# Sequence changes in a nanobody against a four helix bundle protein

The target is a four helix bundle protein from Phycisphaerales; the binder is a nanobody. Nanobody residues are numbered sequentially along the chain shown, not by an antibody scheme.

Target sequence: MGRLKAEFIDRVENFSHRVMDVAETLESQHRSWRIIDQMIGAGSSVGANVCESDEALSRKDFAKGLGIALKELGEARYWLRFVVRRRWLPSRRLDLLQKEAIEIKRILGAMVTRTNRNSKAVR
Starting nanobody sequence: QVQLVESGGGLVQPGRSLRLSCAASGYTLEYYLTAWYRQAPGKQRELVASITSFGNTDYADSVKGRFTISRDNGKNTVYLQMNSLKPEDTAVYYCNVGVGRYWGQGTQVTVSS

Predicted starting complex, target first:
């Protein structure tokens, strides 16, 4: 039994795959390989770090892993915004995915804050 | 298996109302972002309304003030209340979960004078 609700793990893994779908579309349009590679890395790392954190042996390691996932999510959000501003894809194509990224950010942020508060307990 | 079943579509006169339902199985809608899309003949599928796991809603400009998305967690069902229907609302309406991952079969809404 892990530290995270199964539905949340599924949701974050799905997010990583939806970012991959965007990357595949950009690849088919022959867009910059360097940017596509950064997007794939950031997007896939969100899911990977959340899954790894579910297996954490301590609260400190749990919070650290979620913090890394938050950092990768921030980078993924940057690249999605970049794609929209470059008009490589219409904003309506990415609208829901960008909303999902904000939702996941809020959930992860709340978990990290709660875990850090508990980890600093004097007893 | 995840299944999404839309219902509530039909033929109505302009100015009338319809309520669409999307019942889910294999997926607990409370924990996910859910959306309604529509596709008119010859047009691209477009986002109509969304509701987050926190209950925050958002709407396309063309339907703001007329359509309302809601969720009943006890029934694992998402609704789209469509008021003041116009001919331009004619489309197949689709329920979506997982940001494009799962789709229902669609329900036809036709608004005709």
């Amino acid at each position: 039994m892990g530290r995270l609700k199964a539905e949340f793990i599924d949701r974050v893994e799905n997010f990583s795959h939806r970012v991959m779908d965007v990357a595949e579309t950009l690849e088919s349009q022959h867009r910059s390989w360097r940017i596509i590679d950064q997007m794939i890395g950031a997007g896939s790392s969100v899911g990977a770090n959340v899954c790894e954190s579910d297996e954490a042996l301590s609260r400190k390691d749990f919070a650290k892993g979620l913090g890394i996932a938050l950092k990768e999510l921030g980078e993924a959000r940057y690249w999605l915004r970049f794609v929209v501003r470059r008009r490589w894809l219409p904003s309506r194509r990415l609208d829901l995915l960008q909303k999902e990224a904000i939702e996941i950010k809020r959930i992860l942020g709340a978990m990290v804050t709660r875990t850090n508060r508990n980890s600093k307990a004097v007893r | 298996q995840v299944q999404l079943v839309e219902s509530g579509g039909g033929l109505v006169q302009p100015g009338r109302s319809l309520r669409l339902s999307c019942a889910a199985s294999g997926y607990t809608l409370e924990y996910y972002l859910t959306a309604w899309y529509r596709q008119a003949p010859g047009k691209q599928r477009e986002l109509v309304a969304s509701i987050t796991s926190f209950g925050n809603t958002d709407y396309a400009d063309s339907v703001k003030g007329r359509f309302t998305i809601s969720r009943d967690n006890g029934k694992n069902t998402v609704y789209l209340q469509m008021n003041s229907l116009k001919p331009e609302d004619t489309a197949v309406y689709y329920c979506n979960v997982g940001v494009g991952r799962y789709w229902g079969q669609g329900t036809q809404v036709t608004v005709s004078s």

All structures and effects described here come from computation on modelled interfaces; nothing was measured in the laboratory.

## The site and the starting interface

The target site is mostly helical and strongly charged. Acidic E7, D10, E100 and E103 lie among basic R11, R18, K99 and R106, while L96, L97 and I107 offer greasy surface. K5 sits in a loop nearby.

In the starting model, CDR1 of the nanobody covers E7, D10 and R11 and reaches L96, CDR2 lies over K99, E103 and I107, and CDR3 meets N14, D10 and L96. Each variant below is compared with the parent, meaning the best design so far, which at first is the starting design.

## T52I, F54L and D58Y

All three changes are in CDR2. In the parent, T52 hydrogen-bonds to and packs against target E103, F54 packs on E103 and I107, and D58 forms a salt bridge with K99. The variant is predicted to destabilize the complex strongly, so the parent stands. The model gives no dependable placement for the new side chains. One plausible factor is that isoleucine cannot hydrogen-bond as threonine does, nor tyrosine carry aspartate's charge, but the three effects cannot be separated.

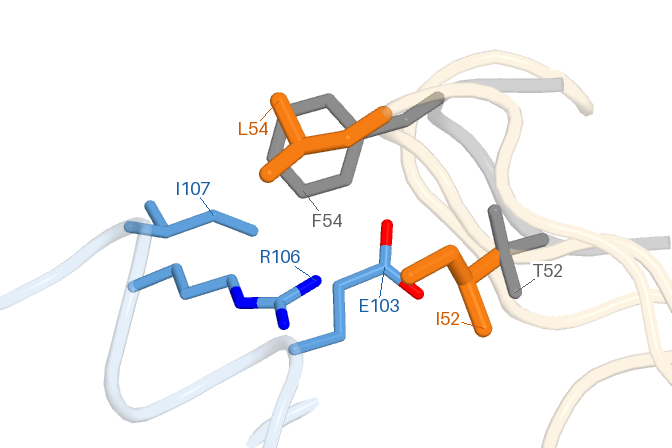
T52I and F54L near target E103, R106 and I107, with the old side chains in gray, the new ones in orange and the target in blue. Here and below, any dashes link polar atoms that lie close in one sampled model; some don't hold up in repeat predictions, and the text doesn't count them.

## F54D, D58Y and R101H

Here F54 and D58 of CDR2 change together with R101 of CDR3, which forms a salt bridge with target D10, packs on N14 and lies near the like-charged R18. This variant is predicted to bind far more weakly, and the parent is kept. Again the modelled pose is too uncertain for new contacts to be read. The set removes a large aromatic and alters two charged partners, which probably costs more than any relief near R18 returns.

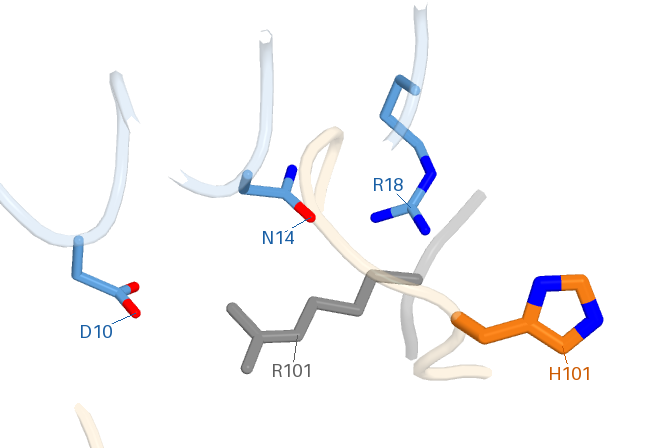
R101H near target D10, N14 and R18, with the variant laid onto the parent's pose.

## Y31L, A35I and S53L

Y31 in CDR1 packs on target K5 and E7, and its backbone hydrogen-bonds to R11. A35, also in CDR1, packs on L96. S53 in CDR2 hydrogen-bonds to R11 and E103. Together the changes are predicted to destabilize the complex strongly; the parent remains in place. No reliable pose shows where the new residues settle. A likely contributor is S53L, since leucine cannot hydrogen-bond to the charged pair that serine meets.

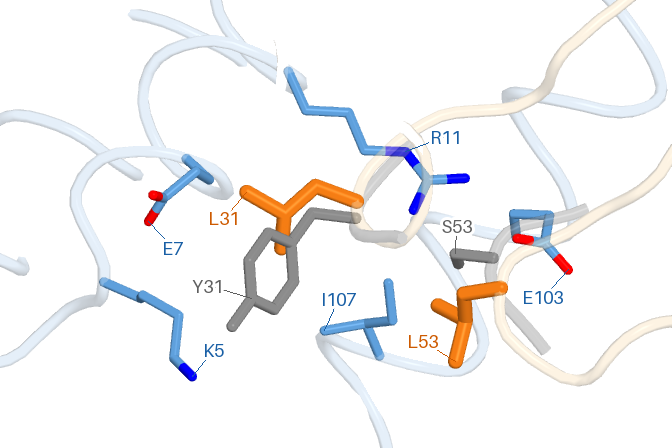
Y31L and S53L near target K5, E7, R11, E103 and I107, with the variant laid onto the parent's pose.

## Y32F, L33I and N56D

Y32 in CDR1 packs on target E7 and R11 and hydrogen-bonds to D10 and the backbone of E7. Its neighbor L33 packs on L96, K99 and E100, while N56 in CDR2 only grazes R106. The variant is predicted to bind more tightly, and all three changes are carried forward into a new parent.

F32 keeps the packing on E7 and R11 but gives up the hydrogen bonds. I33 keeps K99 and E100 but not L96. D56 gains a salt bridge with R106, although it also sits near like-charged E103. That new charge pairing may help, but the variant does not show how the benefit is divided.

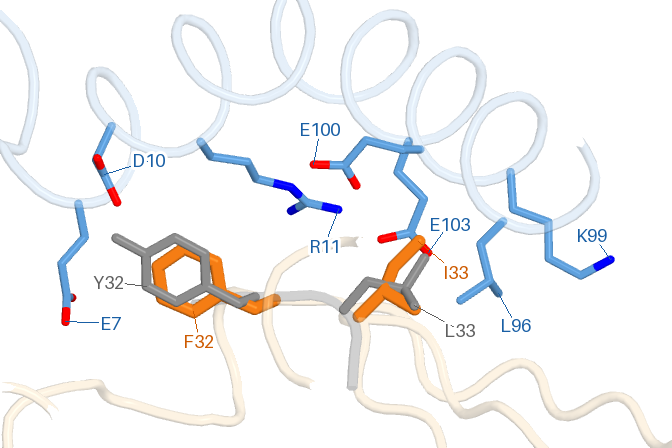
Y32F and L33I near target E7, D10, R11, L96, K99, E100 and E103.

## T28I, I33L and G100D

In the new parent, the backbone of T28 in CDR1 hydrogen-bonds to target E7, I33 packs on K99 and E100, and G100 in CDR3 has no lasting contact. With all three changed, the complex is predicted to be less stable, and the parent is retained. I28 makes no steady contact, L33 packs on L96 and K99 but leaves E100, and D100 only skims R18. The lost contacts at E7 and E100 fit the result, though the blame cannot be assigned to one change.

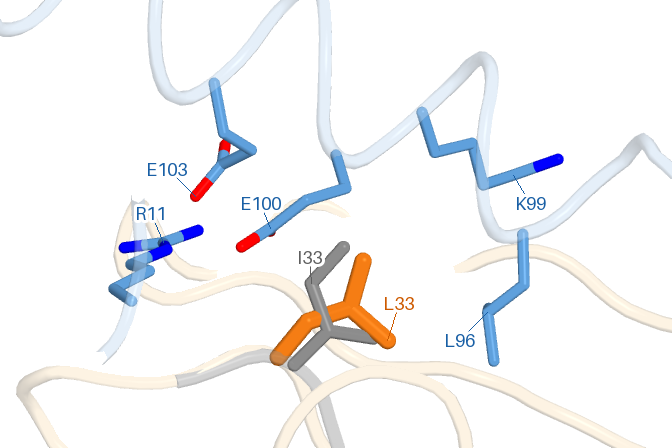
I33L near target R11, L96, K99, E100 and E103.

## G98N

G98 lies in CDR3, where its backbone hydrogen-bonds to target N14. Asparagine at this position, the only change made, is predicted to stabilize the complex, and G98N joins the parent. The backbone bond stays, and the new side chain adds a hydrogen bond to N14 and packs against it. Glycine has no side chain to offer, so a polar one facing a polar partner is the probable source of the gain.

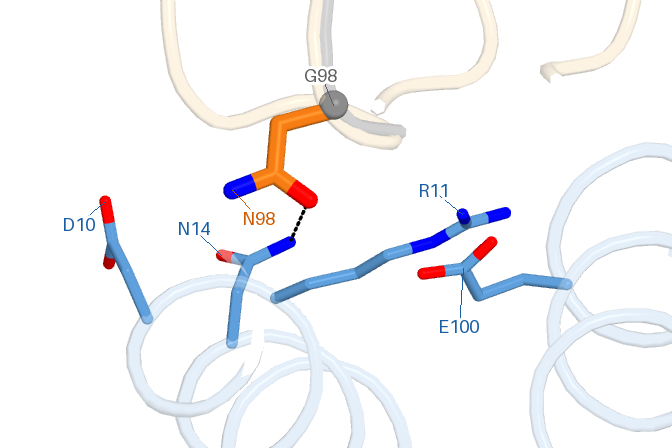
G98N near target D10, R11, N14 and E100.

## I33W

I33 in CDR1 packs on target K99 and E100. Replacing it with tryptophan is predicted to weaken binding greatly, so I33 stays. W33 packs on L96 and K99 but loses E100, while nearby D58 no longer packs on K99 and V99 no longer packs on L97. Tryptophan is much larger than isoleucine, and its bulk probably disturbs the surrounding fit.

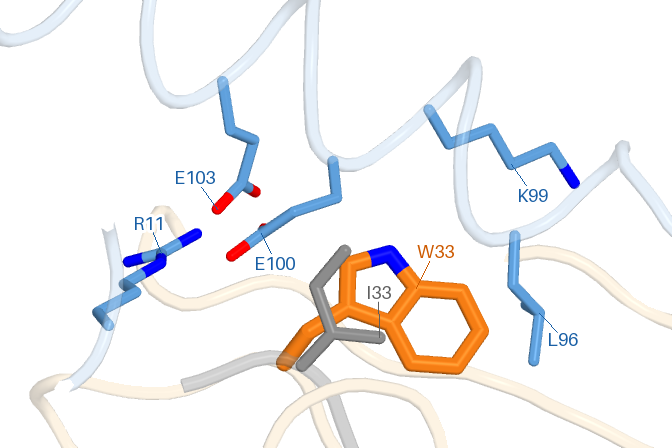
I33W near target R11, L96, K99, E100 and E103.

## G26L, Y31F and T52L

G26 at the edge of CDR1 merely brushes target E7. Y31 now hydrogen-bonds to K5, packs on E7 and makes a backbone hydrogen bond to R11, and T52 hydrogen-bonds to and packs on E103. The variant is predicted to leave stability essentially unchanged, and the parent is not replaced. L26 remains marginal, F31 loses only the bond to K5, and L52 exchanges its hydrogen bond for packing on K99 and E103. Added greasy contact may offset the lost polar ones.

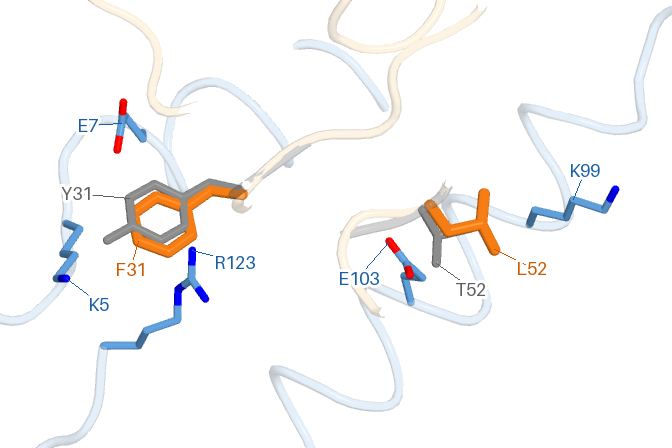
Y31F and T52L near target K5, E7, K99, E103 and R123.

## F32K

F32 in CDR1 packs on target E7 and R11. Lysine in its place is predicted to destabilize the complex by a large margin, and the parent keeps F32. K32 does form a salt bridge with E7, yet the packing on both residues disappears, along with the contact between Y27 and D10 and the bond from Y31 to K5. One new charge pair apparently does not repay the loss of an aromatic surface.

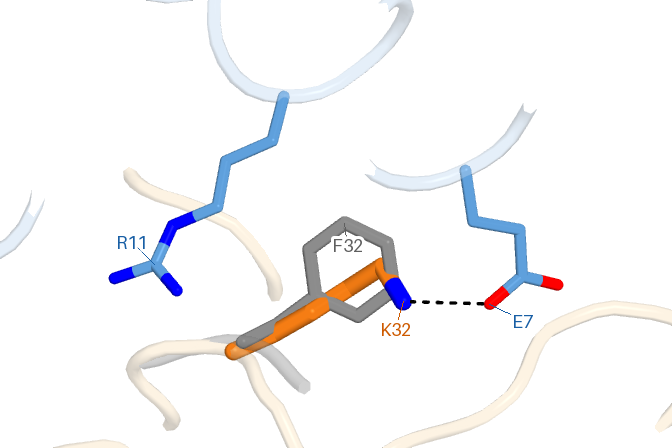
F32K near target E7 and R11.

## T28G, S53G and G100S

T28 hydrogen-bonds to target E7 through both backbone and side chain. S53 in CDR2 bonds to R11 and E103 through its side chain and to E103 through its backbone, while G100 in CDR3 lies at the fringe near R18. The variant is predicted to bind far more weakly; the parent carries on. G28 has no steady contact, G53 keeps only the backbone bond, and S100 stays peripheral. Glycine's lack of a side chain explains the missing bonds, but not how much each change costs.

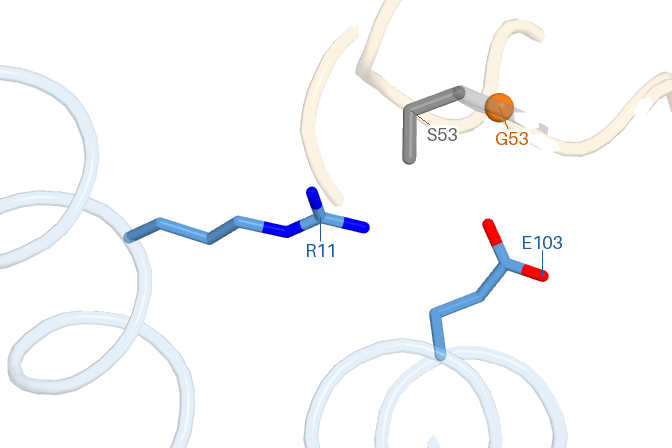
S53G near target R11 and E103.

## Y31F

This variant tests Y31F alone. In the parent, Y31 hydrogen-bonds to target K5, packs on E7 and has a backbone hydrogen bond to R11. Predicted stability is about the same, and Y31 is kept. F31 retains the backbone bond but not the contacts with K5 and E7, and R101 also loses its salt bridge with D10. The contacts alone would suggest a penalty, so they do not account for this neutral result.

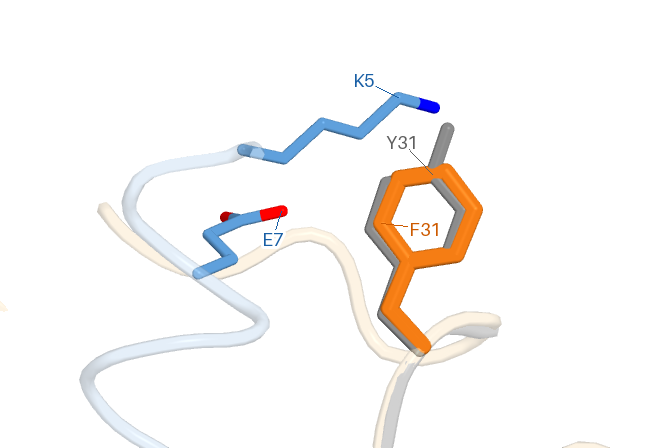
Y31F near target K5 and E7.

## I33L, N98G and G100D

I33 packs on target K99 and E100, N98 packs on N14 and bonds to it through side chain and backbone, and G100 lies loosely near R18. Changing all three is predicted to destabilize the complex strongly, leaving the parent as it is. L33 adds L96 to its contacts, G98 falls back to its backbone bond, and D100 remains marginal. Losing the asparagine side chain probably contributes, consistent with the separate G98N variant.

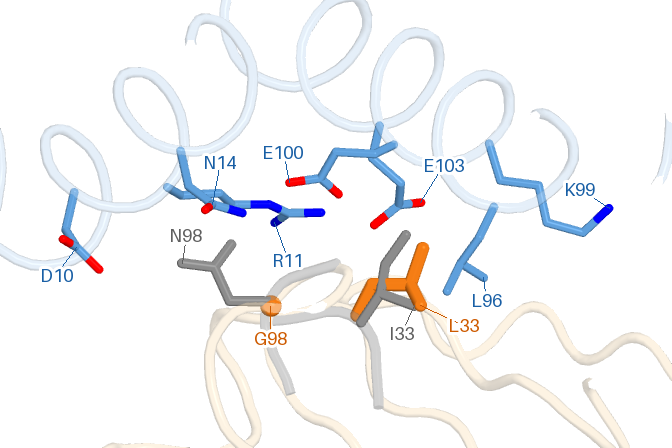
I33L and N98G near target D10, R11, N14, L96, K99, E100 and E103.

## T52S, S53D and G100L

T52 and S53 in CDR2 both hydrogen-bond to target E103, and S53 also to R11; G100 in CDR3 sits near R18. This combination is predicted to bind much more weakly, and none of it is adopted. S52 packs on E103 without the hydrogen bond, L100 only brushes N14 and R18, and D53 gains a salt bridge with R11 but places its negative charge near E103. That repulsion is a plausible cost.

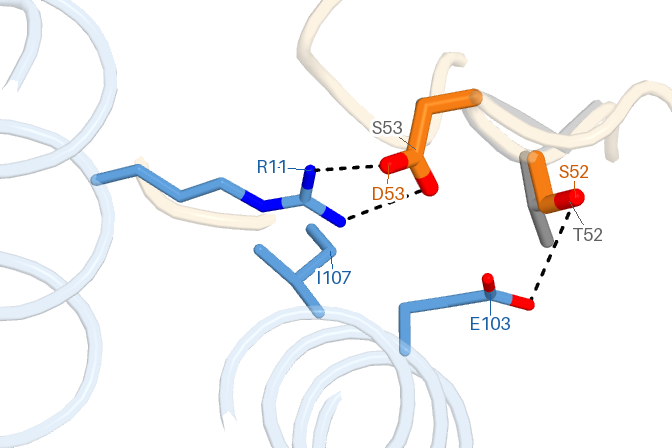
T52S and S53D near target R11, E103 and I107.

## F32W

F32 packs on target E7 and R11, and here tryptophan replaces it with nothing else altered. The complex is predicted to be far less stable, and F32 remains. W32 still packs on both residues, but Y27 loses its packing on D10 and T28 its hydrogen bonds to E7. The larger ring system may crowd its neighbors, although the contacts explain the size of the effect only in part.

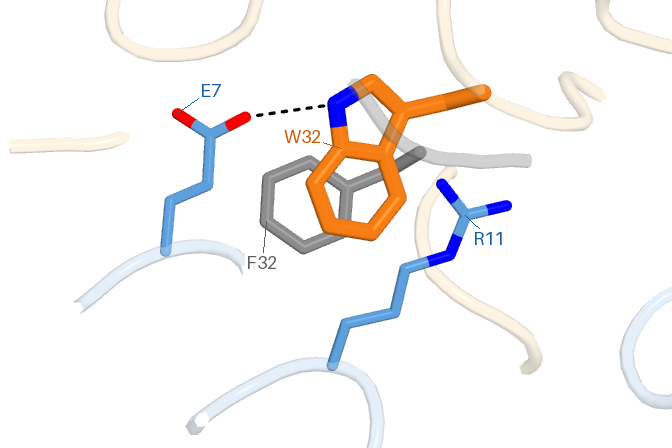
F32W near target E7 and R11.

## F32W, A35V and F54S

F32W returns with two more changes: A35 in CDR1, which lightly touches target L96, and F54 in CDR2, which packs on E103, R106 and I107. The prediction is a strong loss of stability, and the parent is unaffected. The model does not settle on a trustworthy pose. F32W is already costly alone, and serine is too small to replace phenylalanine's packing, so the part played by A35V is unclear.

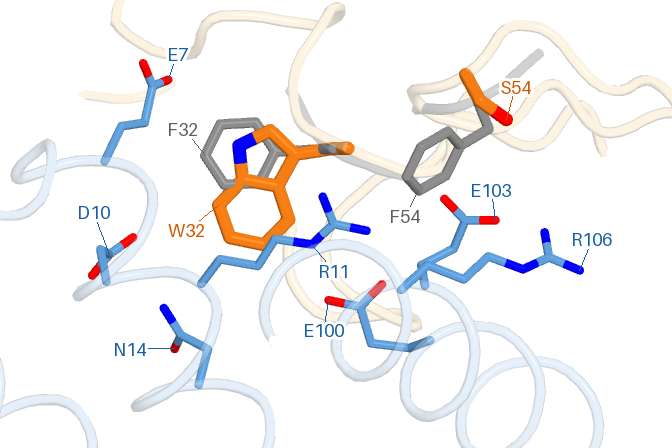
F32W and F54S near target E7, D10, R11, N14, E100, E103 and R106.

## Y27T

Y27 in CDR1 hydrogen-bonds to target D10 and packs on it. With threonine there instead, binding is predicted to be about as tight as before, and the parent keeps Y27. T27 barely meets E7, and the hydrogen bonds from T28 to E7 and from Y31 to K5 vanish. In return, Y31 packs on K5, I33 packs on E103, and the backbone of F54 hydrogen-bonds to E103. These gains may balance the losses.

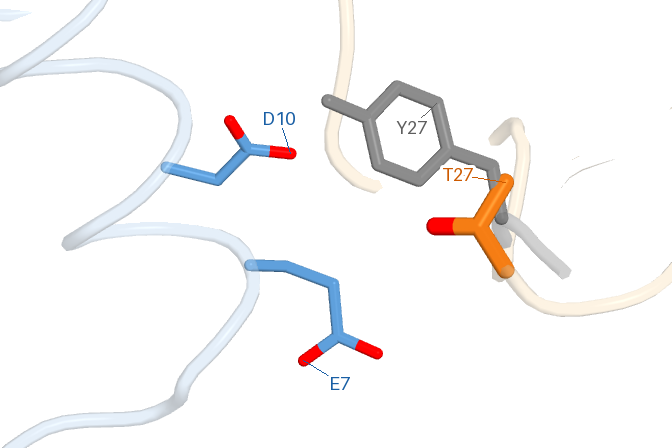
Y27T near target E7 and D10.

## F32N, F54D and D56Y

F32 packs on target E7 and R11, F54 packs on E103, R106 and I107, and D56 forms a salt bridge with R106. Altering all three is predicted to destabilize the complex strongly, and the parent is retained. N32 hydrogen-bonds to E7, D54 takes over the salt bridge with R106 while sitting near like-charged E103, and Y56 hardly reaches K99. Two aromatic packing surfaces are gone, which the new polar contacts probably cannot offset.

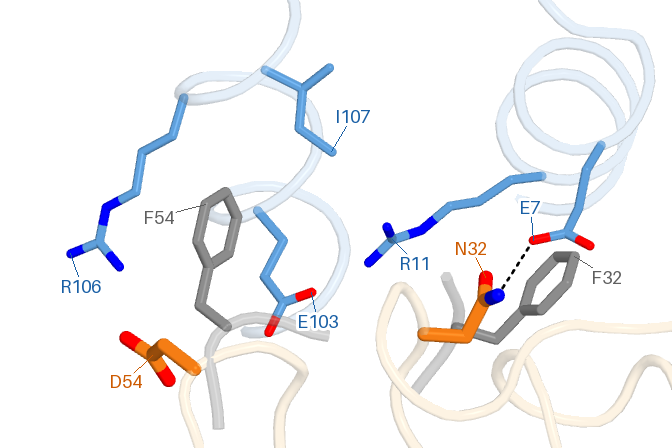
F32N and F54D near target E7, R11, E103, R106 and I107.

## The final design

The best design is the last parent, which carries Y32F, L33I, N56D and G98N. It is predicted to bind far more tightly than the starting design, with a confidently modelled interface.

Final nanobody sequence: QVQLVESGGGLVQPGRSLRLSCAASGYTLEYFITAWYRQAPGKQRELVASITSFGDTDYADSVKGRFTISRDNGKNTVYLQMNSLKPEDTAVYYCNVNVGRYWGQGTQVTVSS

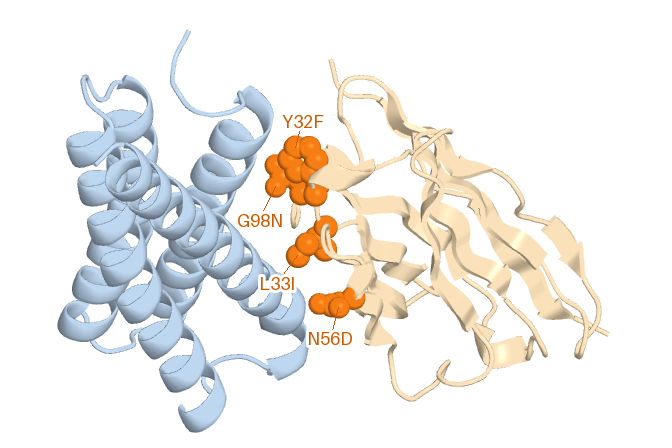
The whole final complex, with the target in pale blue, the nanobody in pale orange and the side chains that differ from the start as orange spheres.

## What this target wants from a binder

The predictions favor a nanobody that packs medium-sized greasy side chains between the target's charges and matches those charges at the edges. Position 32 has the clearest demand: phenylalanine on E7 and R11, with lysine and tryptophan each strongly unfavorable alone. Position 33 favors isoleucine on K99 and E100 and rejects tryptophan; leucine appears only in weaker designs, always with other differences.

Position 98 favors asparagine, whose side chain pairs with N14. Aspartate at 56 faces R106 and aspartate at 58 faces K99, and both look worth keeping, though neither is tested alone. The same caution applies to F54, whose broad packing is lost only in grouped changes, and to S53, where leucine, glycine and aspartate all appear in unfavorable sets.

Some positions are more forgiving. Y27T and Y31F are each nearly neutral, and T52L is tolerated within a neutral group. What to avoid, on these predictions, is oversized rings at 32 and 33, a lone charge in place of the aromatic at 32, and, more tentatively, extra negative charge beside E103 that has no basic partner strong enough to compensate.